Client: The target is Histidine kinase/HSP90-like ATPase domain-containing protein, possibly one domain of it. The two starting sequences are these.
Target: MEAPTTTQPPVTVRVFNRQFVSEPRGARLARRVGLHKLHTWGIPYLGDASESAALIIGELTANAVTHGRVAGRNFELRLSHMPGDPETPGLLRIEVSDTRGERRPPGPGEVTAPADGSDSGRGLLIVEALADRWAVLDRSPGKTVRAELDLLY
Starting binder: SRSERSRRYIARDRQSVPRLAPLIDRLRPEIASSTDPDERDADEDLLDRAISAHRIVERRVEALEA

Predicted starting complex, target first:
């Protein structure tokens, strides 16, 4: 039995990767820099993808800042863009990584209505609502939370 | 196919709307009764983002049903 021959052809991938201080000001800067980068890739500030990305970046960076209360730590924002065509939706991937591996955030399907006073899971409901896919990926050290948006046309 | 893909988006977005409504409904009274300015500010920011996300999801559903 031969393997399927329906693999996608290679596509151009645009990648942006930058570290930010693990503080509220770093999270705000990451969102602004990220949205500007998306704009330079042709994703306009007022479009649905940019609005969704702004909220997702905000939630993921806020979570990283909560985990980054250890002095000297940064978080990393990575944006990846694969443009689409009329027959194939494009892809925007948003990844936020920290260096703390001691605590794992809930993954897809594990986010419940938050208990009173719990902040660690509440913002992930926003990510789950907006992203087409998301996951928590292990690093060594640390964790990456990845969210993906299909860019419809 | 486009029809199958559109149906999948509609179902997912409709389920997402119910999940955001409980968060929004819980945050409003917590903010109203909060005496900690830092928690209140954080909760207000979260509420604003949840409302914005809810609006985006509603627009997606409306666009797919048109």
């Amino acid at each position: 039995m031969e393997a399927p021959t329906t693999t996608q052809p290679p596509v151009t991938v645009r990648v942006f990767n930058r570290q930010f201080v693990s503080e509220p000001r770093g999270a705000r800067l990451a969102r602004r820099v990220g949205l500007h980068k998306l704009h330079t890739w042709g994703i306009p500030y007022l479009g649905d993808a940019s609005e969704s990305a702004a909220l997702i970046i905000g939630e993921l960076t806020a979570n990283a800042v909560t985990h980054g209360r250890v002095a000297g730590r940064n978080f990393e924002l990575r944006l990846s863009h694969m443009p689409g065509d009329p027959e194939t939706p494009g892809l925007l991937r948003i990844e936020v990584s920290d260096t703390r591996g001691e605590r794992r955030p809930p993954g897809p399907g594990e986010v419940t209505a938050p208990a009173d006073g719990s902040d660690s899971g509440r913002g992930l409901l926003i990510v789950e609502a907006l992203a087409d896919r998301w996951a928590v990926l292990d690093r060594s050290p640390g964790k990456t939370v990845r969210a993906e948006l299909d860019l419809l046309y | 196919s486009r029809s199958e893909r559109s149906r999948r988006y509609i179902a997912r977005d409709r389920q997402s709307v119910p999940r955001l409504a409980p968060l929004i409904d819980r945050l409003r009274p917590e903010i109203a009764s909060s005496t900690d300015p830092d928690e209140r500010d954080a909760d207000e920011d979260l509420l604003d983002r949840a409302i914005s996300a809810h609006r985006i999801v509603e627009r997606r559903v409306e666009a797919l049903e048109a």

Consultant: All structures and effects here are computed, not measured: each effect rests on how a structure prediction model scores the interface.

Client: Which direction does the affinity for the target move with Y9→E plus L27→H, both in the binder's helix 1?

Consultant: Downward, by a large predicted margin, so the starting design remains the running best. Y9 hydrogen-bonds to target D150 and lies against target L152; E9 holds neither contact. H27 does gain a hydrogen bond to target R122, which L27 hardly reaches. A likely reason for the loss is that E9 brings negative charge close to acidic D150.

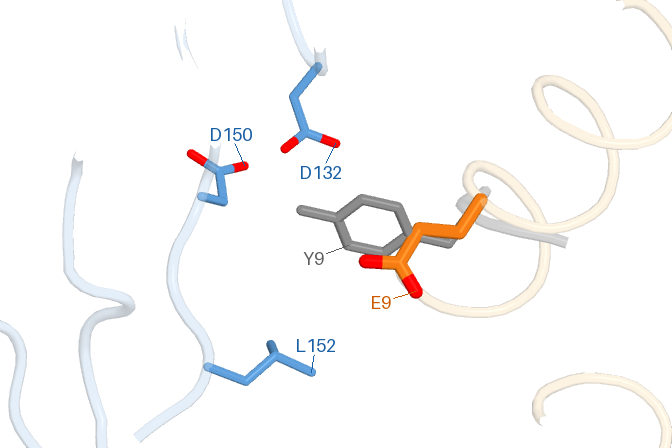
Y9→E near target D132, D150 and L152, with the old side chain gray, the new one orange and the target's residues blue. In every panel, a dashed line is a polar contact in that particular model; the text follows the consensus of the predictions, so the two can differ.

Client: Would you expect S16→T and E30→Y in helix 1, with A53→Q in helix 2, to destabilise the binder–target complex?

Consultant: Yes, the complex is likely destabilised, and severely; the running best is unchanged. There, S16 touches target A129, E30 forms a salt bridge with target R122, and A53 packs against target L130. The model cannot place this candidate reliably, so its new contacts can't be read. Polar Q53 may suit greasy L130 poorly, but the three replacements are not separated.

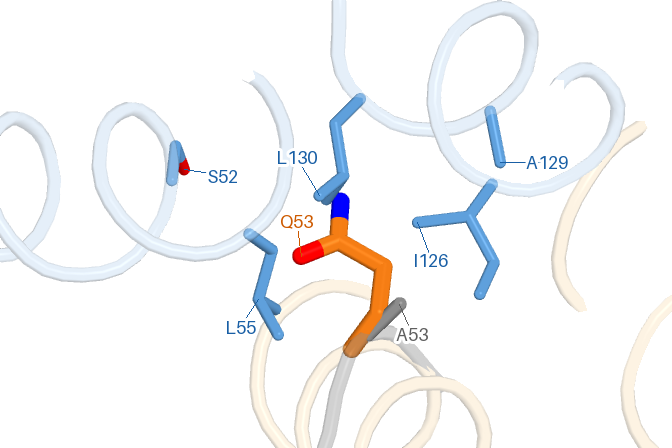
A53→Q laid onto the earlier design's pose, near target S52, L55, I126, A129 and L130.

Client: We would like to know whether the R49→Y, R59→K variant, changed twice in helix 2, should be considered a downgrade from the running best.

Consultant: Yes, a predicted downgrade, though not among the most severe. It is set aside. R49 pairs with target E59 and R59 with target D48 and E51. Y49 still packs around L55 and E59 but has no charge to offer, while K59 keeps its charge yet finds no steady partner. The lost salt bridges probably matter, although the pose also shifts.

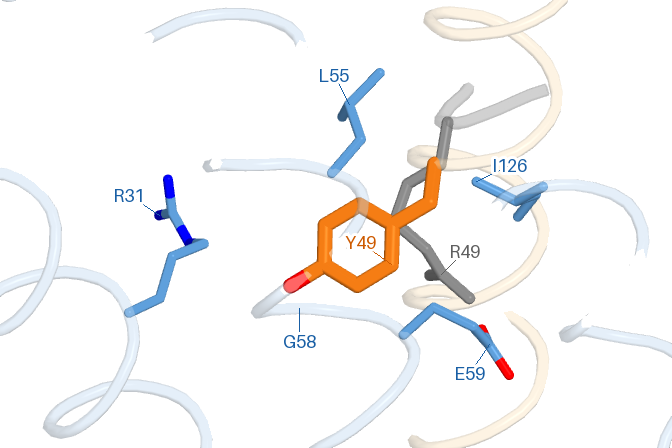
R49→Y near target R31, L55, G58, E59 and I126.

Client: Which direction does the affinity move with S16→R in helix 1 and L46→F and I56→N in helix 2?

Consultant: Nowhere, by prediction; it stays about put, and the candidate is not carried forward. R16 gains a salt bridge with target D132, and F46 keeps its packing on target R122 while adding I126. N56 gives up target E51, keeps L130 and hydrogen-bonds to S52 and the backbone of D48. Against that, E30 loses its salt bridge with R122 as the pose shifts. Gains and losses may roughly cancel.

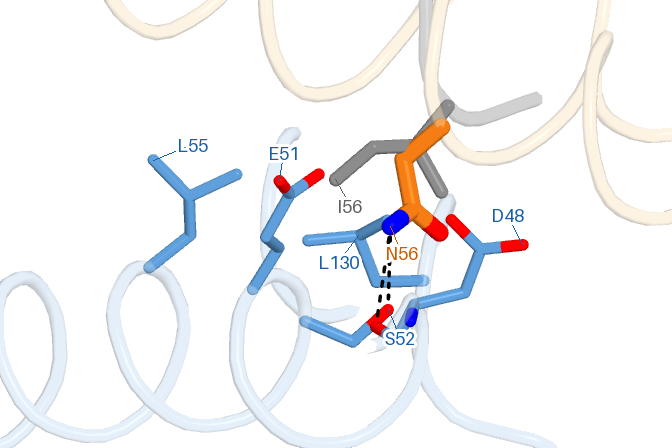
I56→N near target D48, E51, S52, L55 and L130.

Client: Would you expect E30→D, A50→G and I56→V together to destabilise the complex?

Consultant: No, predicted stability stays about the same, so the running best stands. D30 keeps the salt bridge with target R122, and V56 still packs on target L130, though no longer on E51. G50 nearly loses the contact A50 makes with target I126. These are modest changes in size that preserve charge and nonpolar character, which probably explains the small effect.

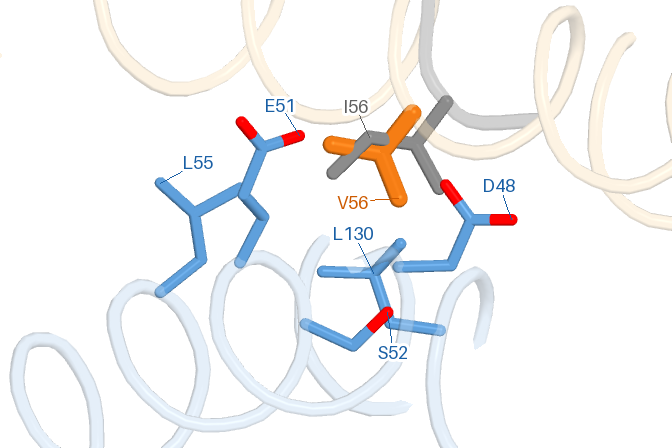
I56→V near target D48, E51, S52, L55 and L130.

Client: Should the R12→G, S16→M, A50→T variant be considered a downgrade from the running best?

Consultant: No, essentially a lateral move in the predictions, and it is not kept. G12 cannot make R12's salt bridge with target D132. M16 reaches more of the surface than S16, packing on target L125, E128 and A129, while T50 only grazes I126. The larger nonpolar side chain at 16 may offset the lost charge pair.

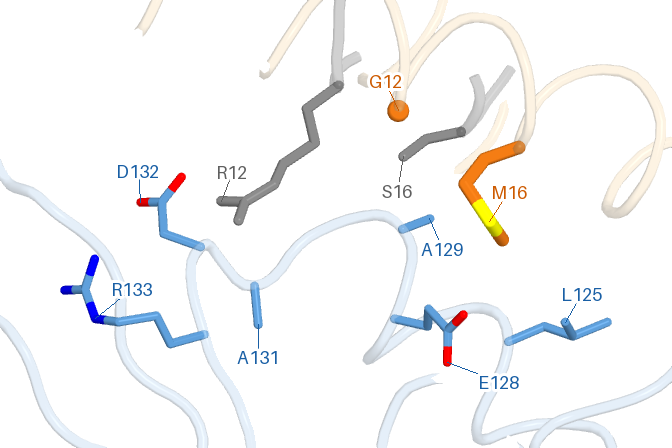
S16→M and R12→G near target L125, E128, A129, A131, D132 and R133.

Client: Which direction does the affinity move with L27→E in helix 1 and A50→Y in helix 2?

Consultant: Downward, with a large predicted loss; neither replacement is retained. Yet E27 forms a salt bridge with target R122, and Y50 packs on target I126 and hydrogen-bonds to the backbone of R122. Elsewhere, E30 loses its own pairing with R122, L20 leaves I126, and R60 loses its hydrogen bond to target S52. The bulk of Y50 may disturb its neighbours, but the contacts don't settle the matter.

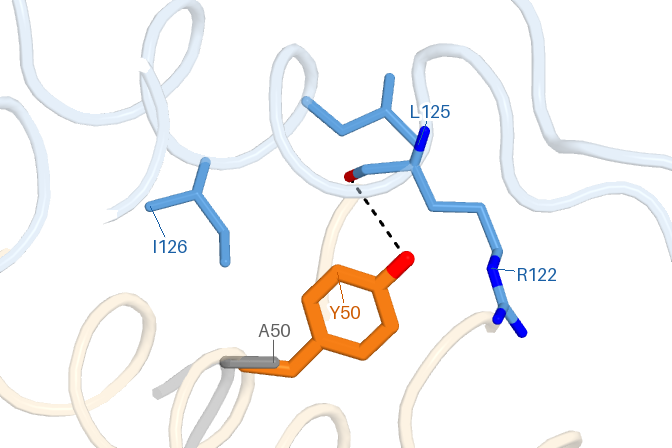
A50→Y near target R122, L125 and I126.

Client: Would you expect L23→S in helix 1 and R60→Y in helix 2 to destabilise the complex?

Consultant: Yes, a strong destabilisation is predicted, and the running best holds. L23 packs on target R122 and L125, but S23 is left with only a faint touch on L125. R60 hydrogen-bonds to target S52 and the backbone of L130; Y60 has no steady contact. The pair probably costs both nonpolar packing and polar anchoring, in shares that can't be divided.

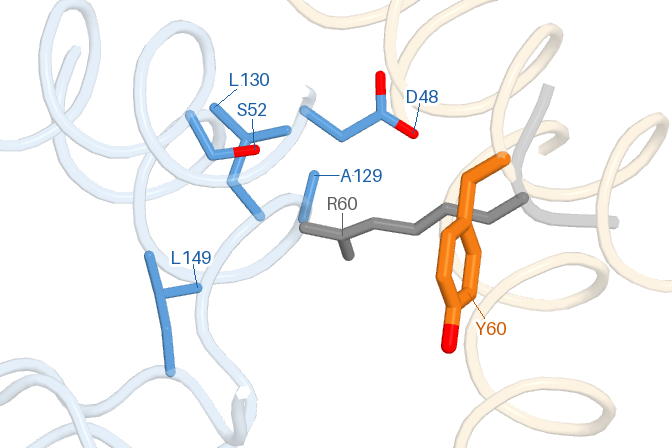
R60→Y near target D48, S52, A129, L130 and L149.

Client: Should the E30→G, A53→R variant be considered a downgrade from the running best?

Consultant: Yes, a large predicted downgrade, so it is dropped. E30's salt bridge with target R122 and A53's packing on target L130 are the contacts at stake. No trustworthy placement emerges for the candidate, so what replaces them is unknown. One plausible reason is that G30 has no charge for R122 and R53 puts a long, charged chain where a small nonpolar one sat.

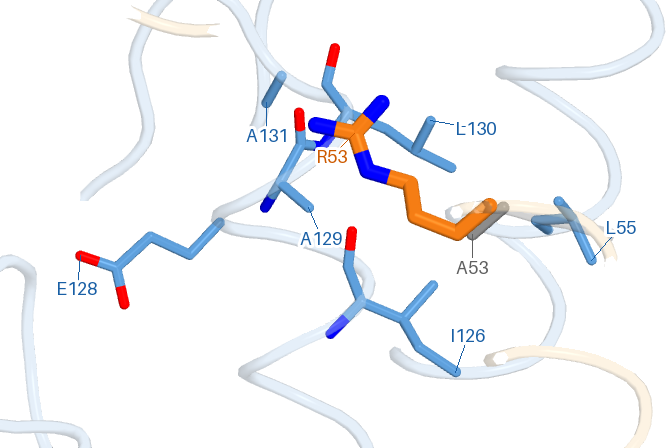
A53→R laid onto the earlier design's pose, near target L55, I126, E128, A129, L130 and A131.

Client: Which direction does the affinity move with D43→K and E65→A, both in helix 2?

Consultant: Upward, by a clear predicted margin, so both replacements carry forward into a new running best. The contacts don't explain it. D43 forms a salt bridge with target R122, whereas K43 places like charge nearby, and position 65 has no steady target contact before or after. The pose shifts, R60 gains packing on target L130, and L46 loses its packing on R122. Neither replacement can be credited alone.

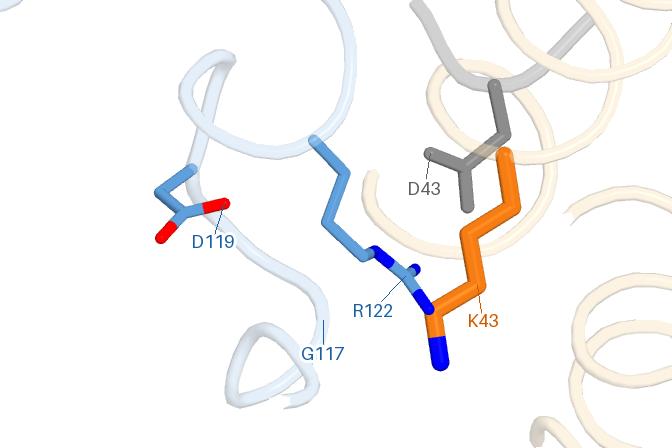
D43→K near target G117, D119 and R122.

Client: Would you expect D13→Y and S16→E in helix 1, with A50→T in helix 2, to destabilise the complex?

Consultant: No, the complex is likely stabilised, and plainly so; all three replacements join the running best. D13 has no steady contact, while Y13 hydrogen-bonds to target D132. E16 only brushes target E128 and A129, and T50 loosens A50's packing on I126. Exchanging an acid for a neutral hydrogen-bonding side chain near acidic D132 is a plausible contributor, but the three are untested separately.

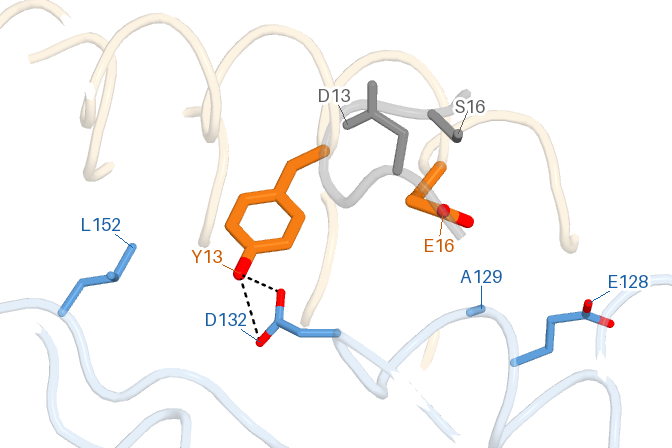
S16→E and D13→Y near target E128, A129, D132 and L152.

Client: Should the L23→E, A53→V variant be considered a downgrade from the running best?

Consultant: Yes, a steep one by prediction, and it goes no further. L23 packs on target R122 and L125; E23 barely meets R122. V53 keeps A53's contact with target I126 but trades L130 for L55, and the pose shifts. Putting a charge in place of a nonpolar side chain beside L125 is a likely part of the problem.

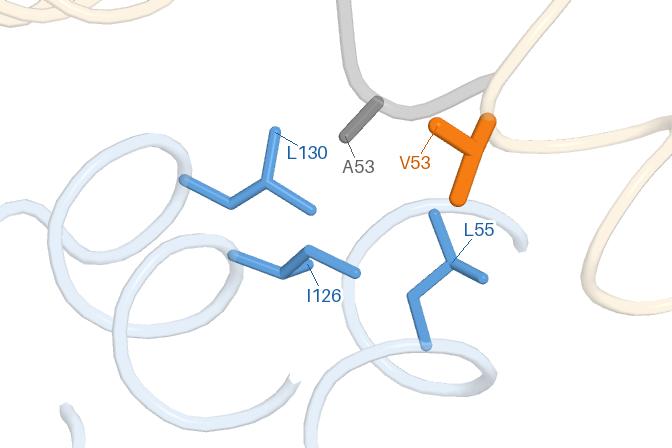
A53→V near target L55, I126 and L130.

Client: Which direction does the affinity move with S3→R in helix 1 and S52→A in helix 2?

Consultant: Nowhere, as predicted; the running best stays as it is. Neither S3 nor R3 has a steady target contact, and both S52 and A52 only skim target L55. With so little contact to alter, a negligible effect is unsurprising.

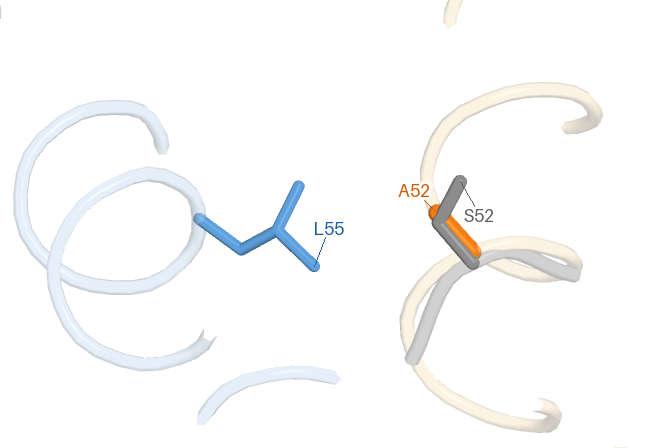
S52→A near target L55.

Client: Would you expect R2→Y, near the start of helix 1, and L64→E, near the end of helix 2, to destabilise the complex?

Consultant: Yes, a severe destabilisation is predicted, so the candidate is rejected. Y2 packs on target L152, which L64 contacts in the running best, while E64 has no steady contact. R5 also loses its hydrogen bonds to the backbone of target P86 and E87. Replacing nonpolar L64 with a charged residue probably hurts, though R2→Y is not ruled out as a cause.

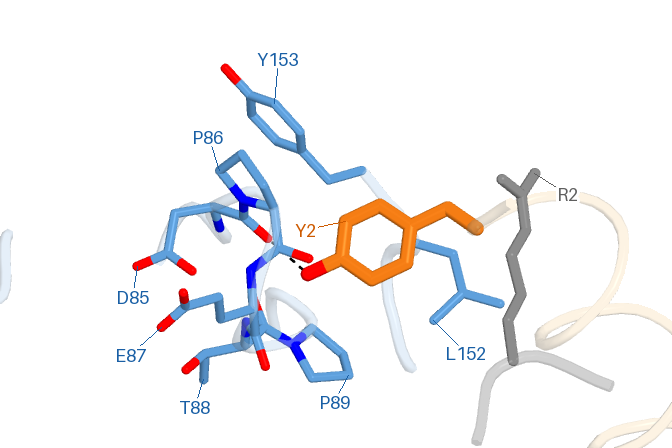
R2→Y, with the old binder laid onto the new pose, near target D85, P86, E87, T88, P89, L152 and Y153.

Client: Should the P22→A, L23→F, A32→P variant, all in helix 1, be considered a downgrade from the running best?

Consultant: No, a predicted sideways step, and nothing is carried forward. F23 packs on target R122 and L125 just as L23 does. Positions 22 and 32 have no steady target contact in either version. Keeping a large nonpolar side chain at 23 is probably why so little changes.

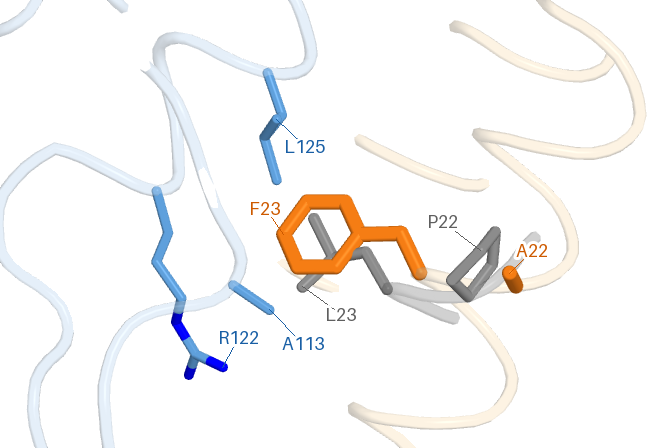
L23→F and P22→A near target A113, R122 and L125.

Client: Which direction does the affinity move with Y13→F and R26→F in helix 1 and A53→V in helix 2?

Consultant: Downward, and far, in the predictions; the running best is kept. F13 lacks the hydroxyl of Y13 and loses the hydrogen bond to target D132. F26 packs on target P114 and R122, which R26 only grazes, and V53 still packs on I126 and L130. The pose shifts, costing Y9 its hydrogen bond to D150 and R5 its backbone hydrogen bonds. Lost polar contacts are a likely factor, but the trio hides each share.

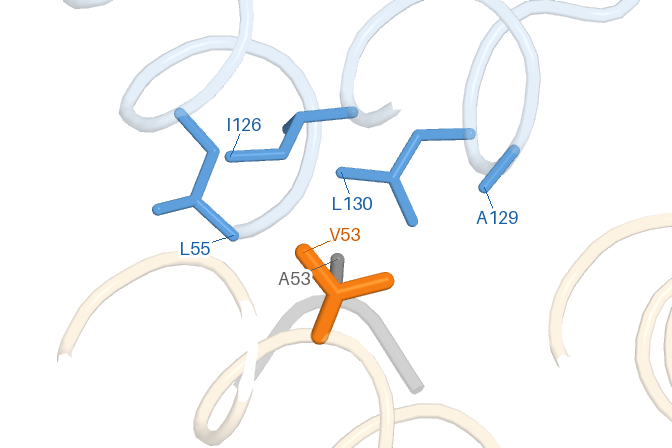
A53→V near target L55, I126, A129 and L130.

Client: Would you expect P37→G and E39→R in helix 2 to destabilise the complex?

Consultant: No, predicted stability is about the same, and the running best does not change. Neither position has a steady target contact before or after, which probably accounts for the flat result.

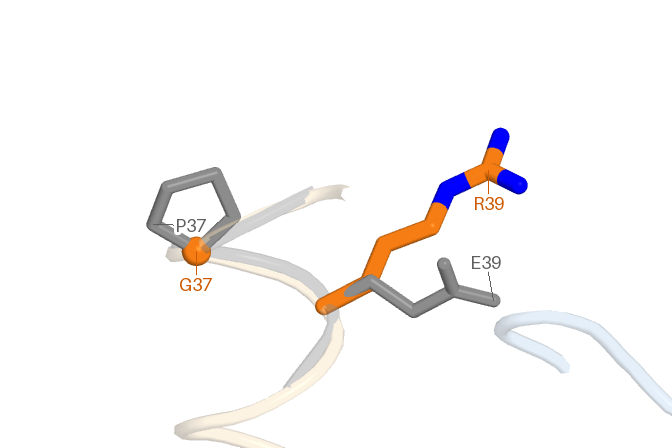
E39→R and P37→G, with no target residue close enough to be drawn.

Client: Which design stands best overall?

Consultant: The one carrying D13→Y, S16→E, D43→K, A50→T and E65→A, predicted to be far better than the start.
Final binder: SRSERSRRYIARYRQEVPRLAPLIDRLRPEIASSTDPDERDAKEDLLDRTISAHRIVERRVEALAA

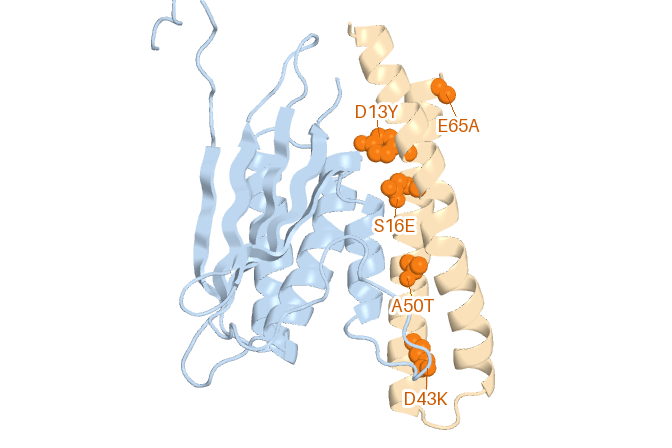
The whole final complex, target pale blue and binder pale orange, with side chains that differ from the start as orange spheres.

Client: What does this target want from a binder?

Consultant: The predictions favor two helices that combine nonpolar packing with polar contacts to the target's acidic residues. L20, L23, L46, A53, I56 and L64 supply the packing, against target L125, I126, L130 and L152 and the side of R122. Position 23 wants a large nonpolar side chain: F is tolerated, while S and E appear only in heavily losing sets. Position 53 seems best left as alanine, since Q, R and V all fall in such sets, though never alone. Position 56 is more forgiving, accepting V or N in neutral sets.

For polar contacts, Y9 serves D150, R12 and Y13 serve D132, R49 serves E59, and R60 serves D48, S52 and the backbone of L130. R5 holds the backbone of P86 and E87. R12 may be less essential, as its loss is tolerated alongside S16→M. At 30, an acid suits R122, and D works as well as E.

The predictions advise against an acid at 9 or 64, and against bulky Y at 50, where G and T are tolerated; each warning comes from combined replacements. K43 is a caution against judging by charge alone: it sits near R122 in an improved design, for reasons the contacts don't show.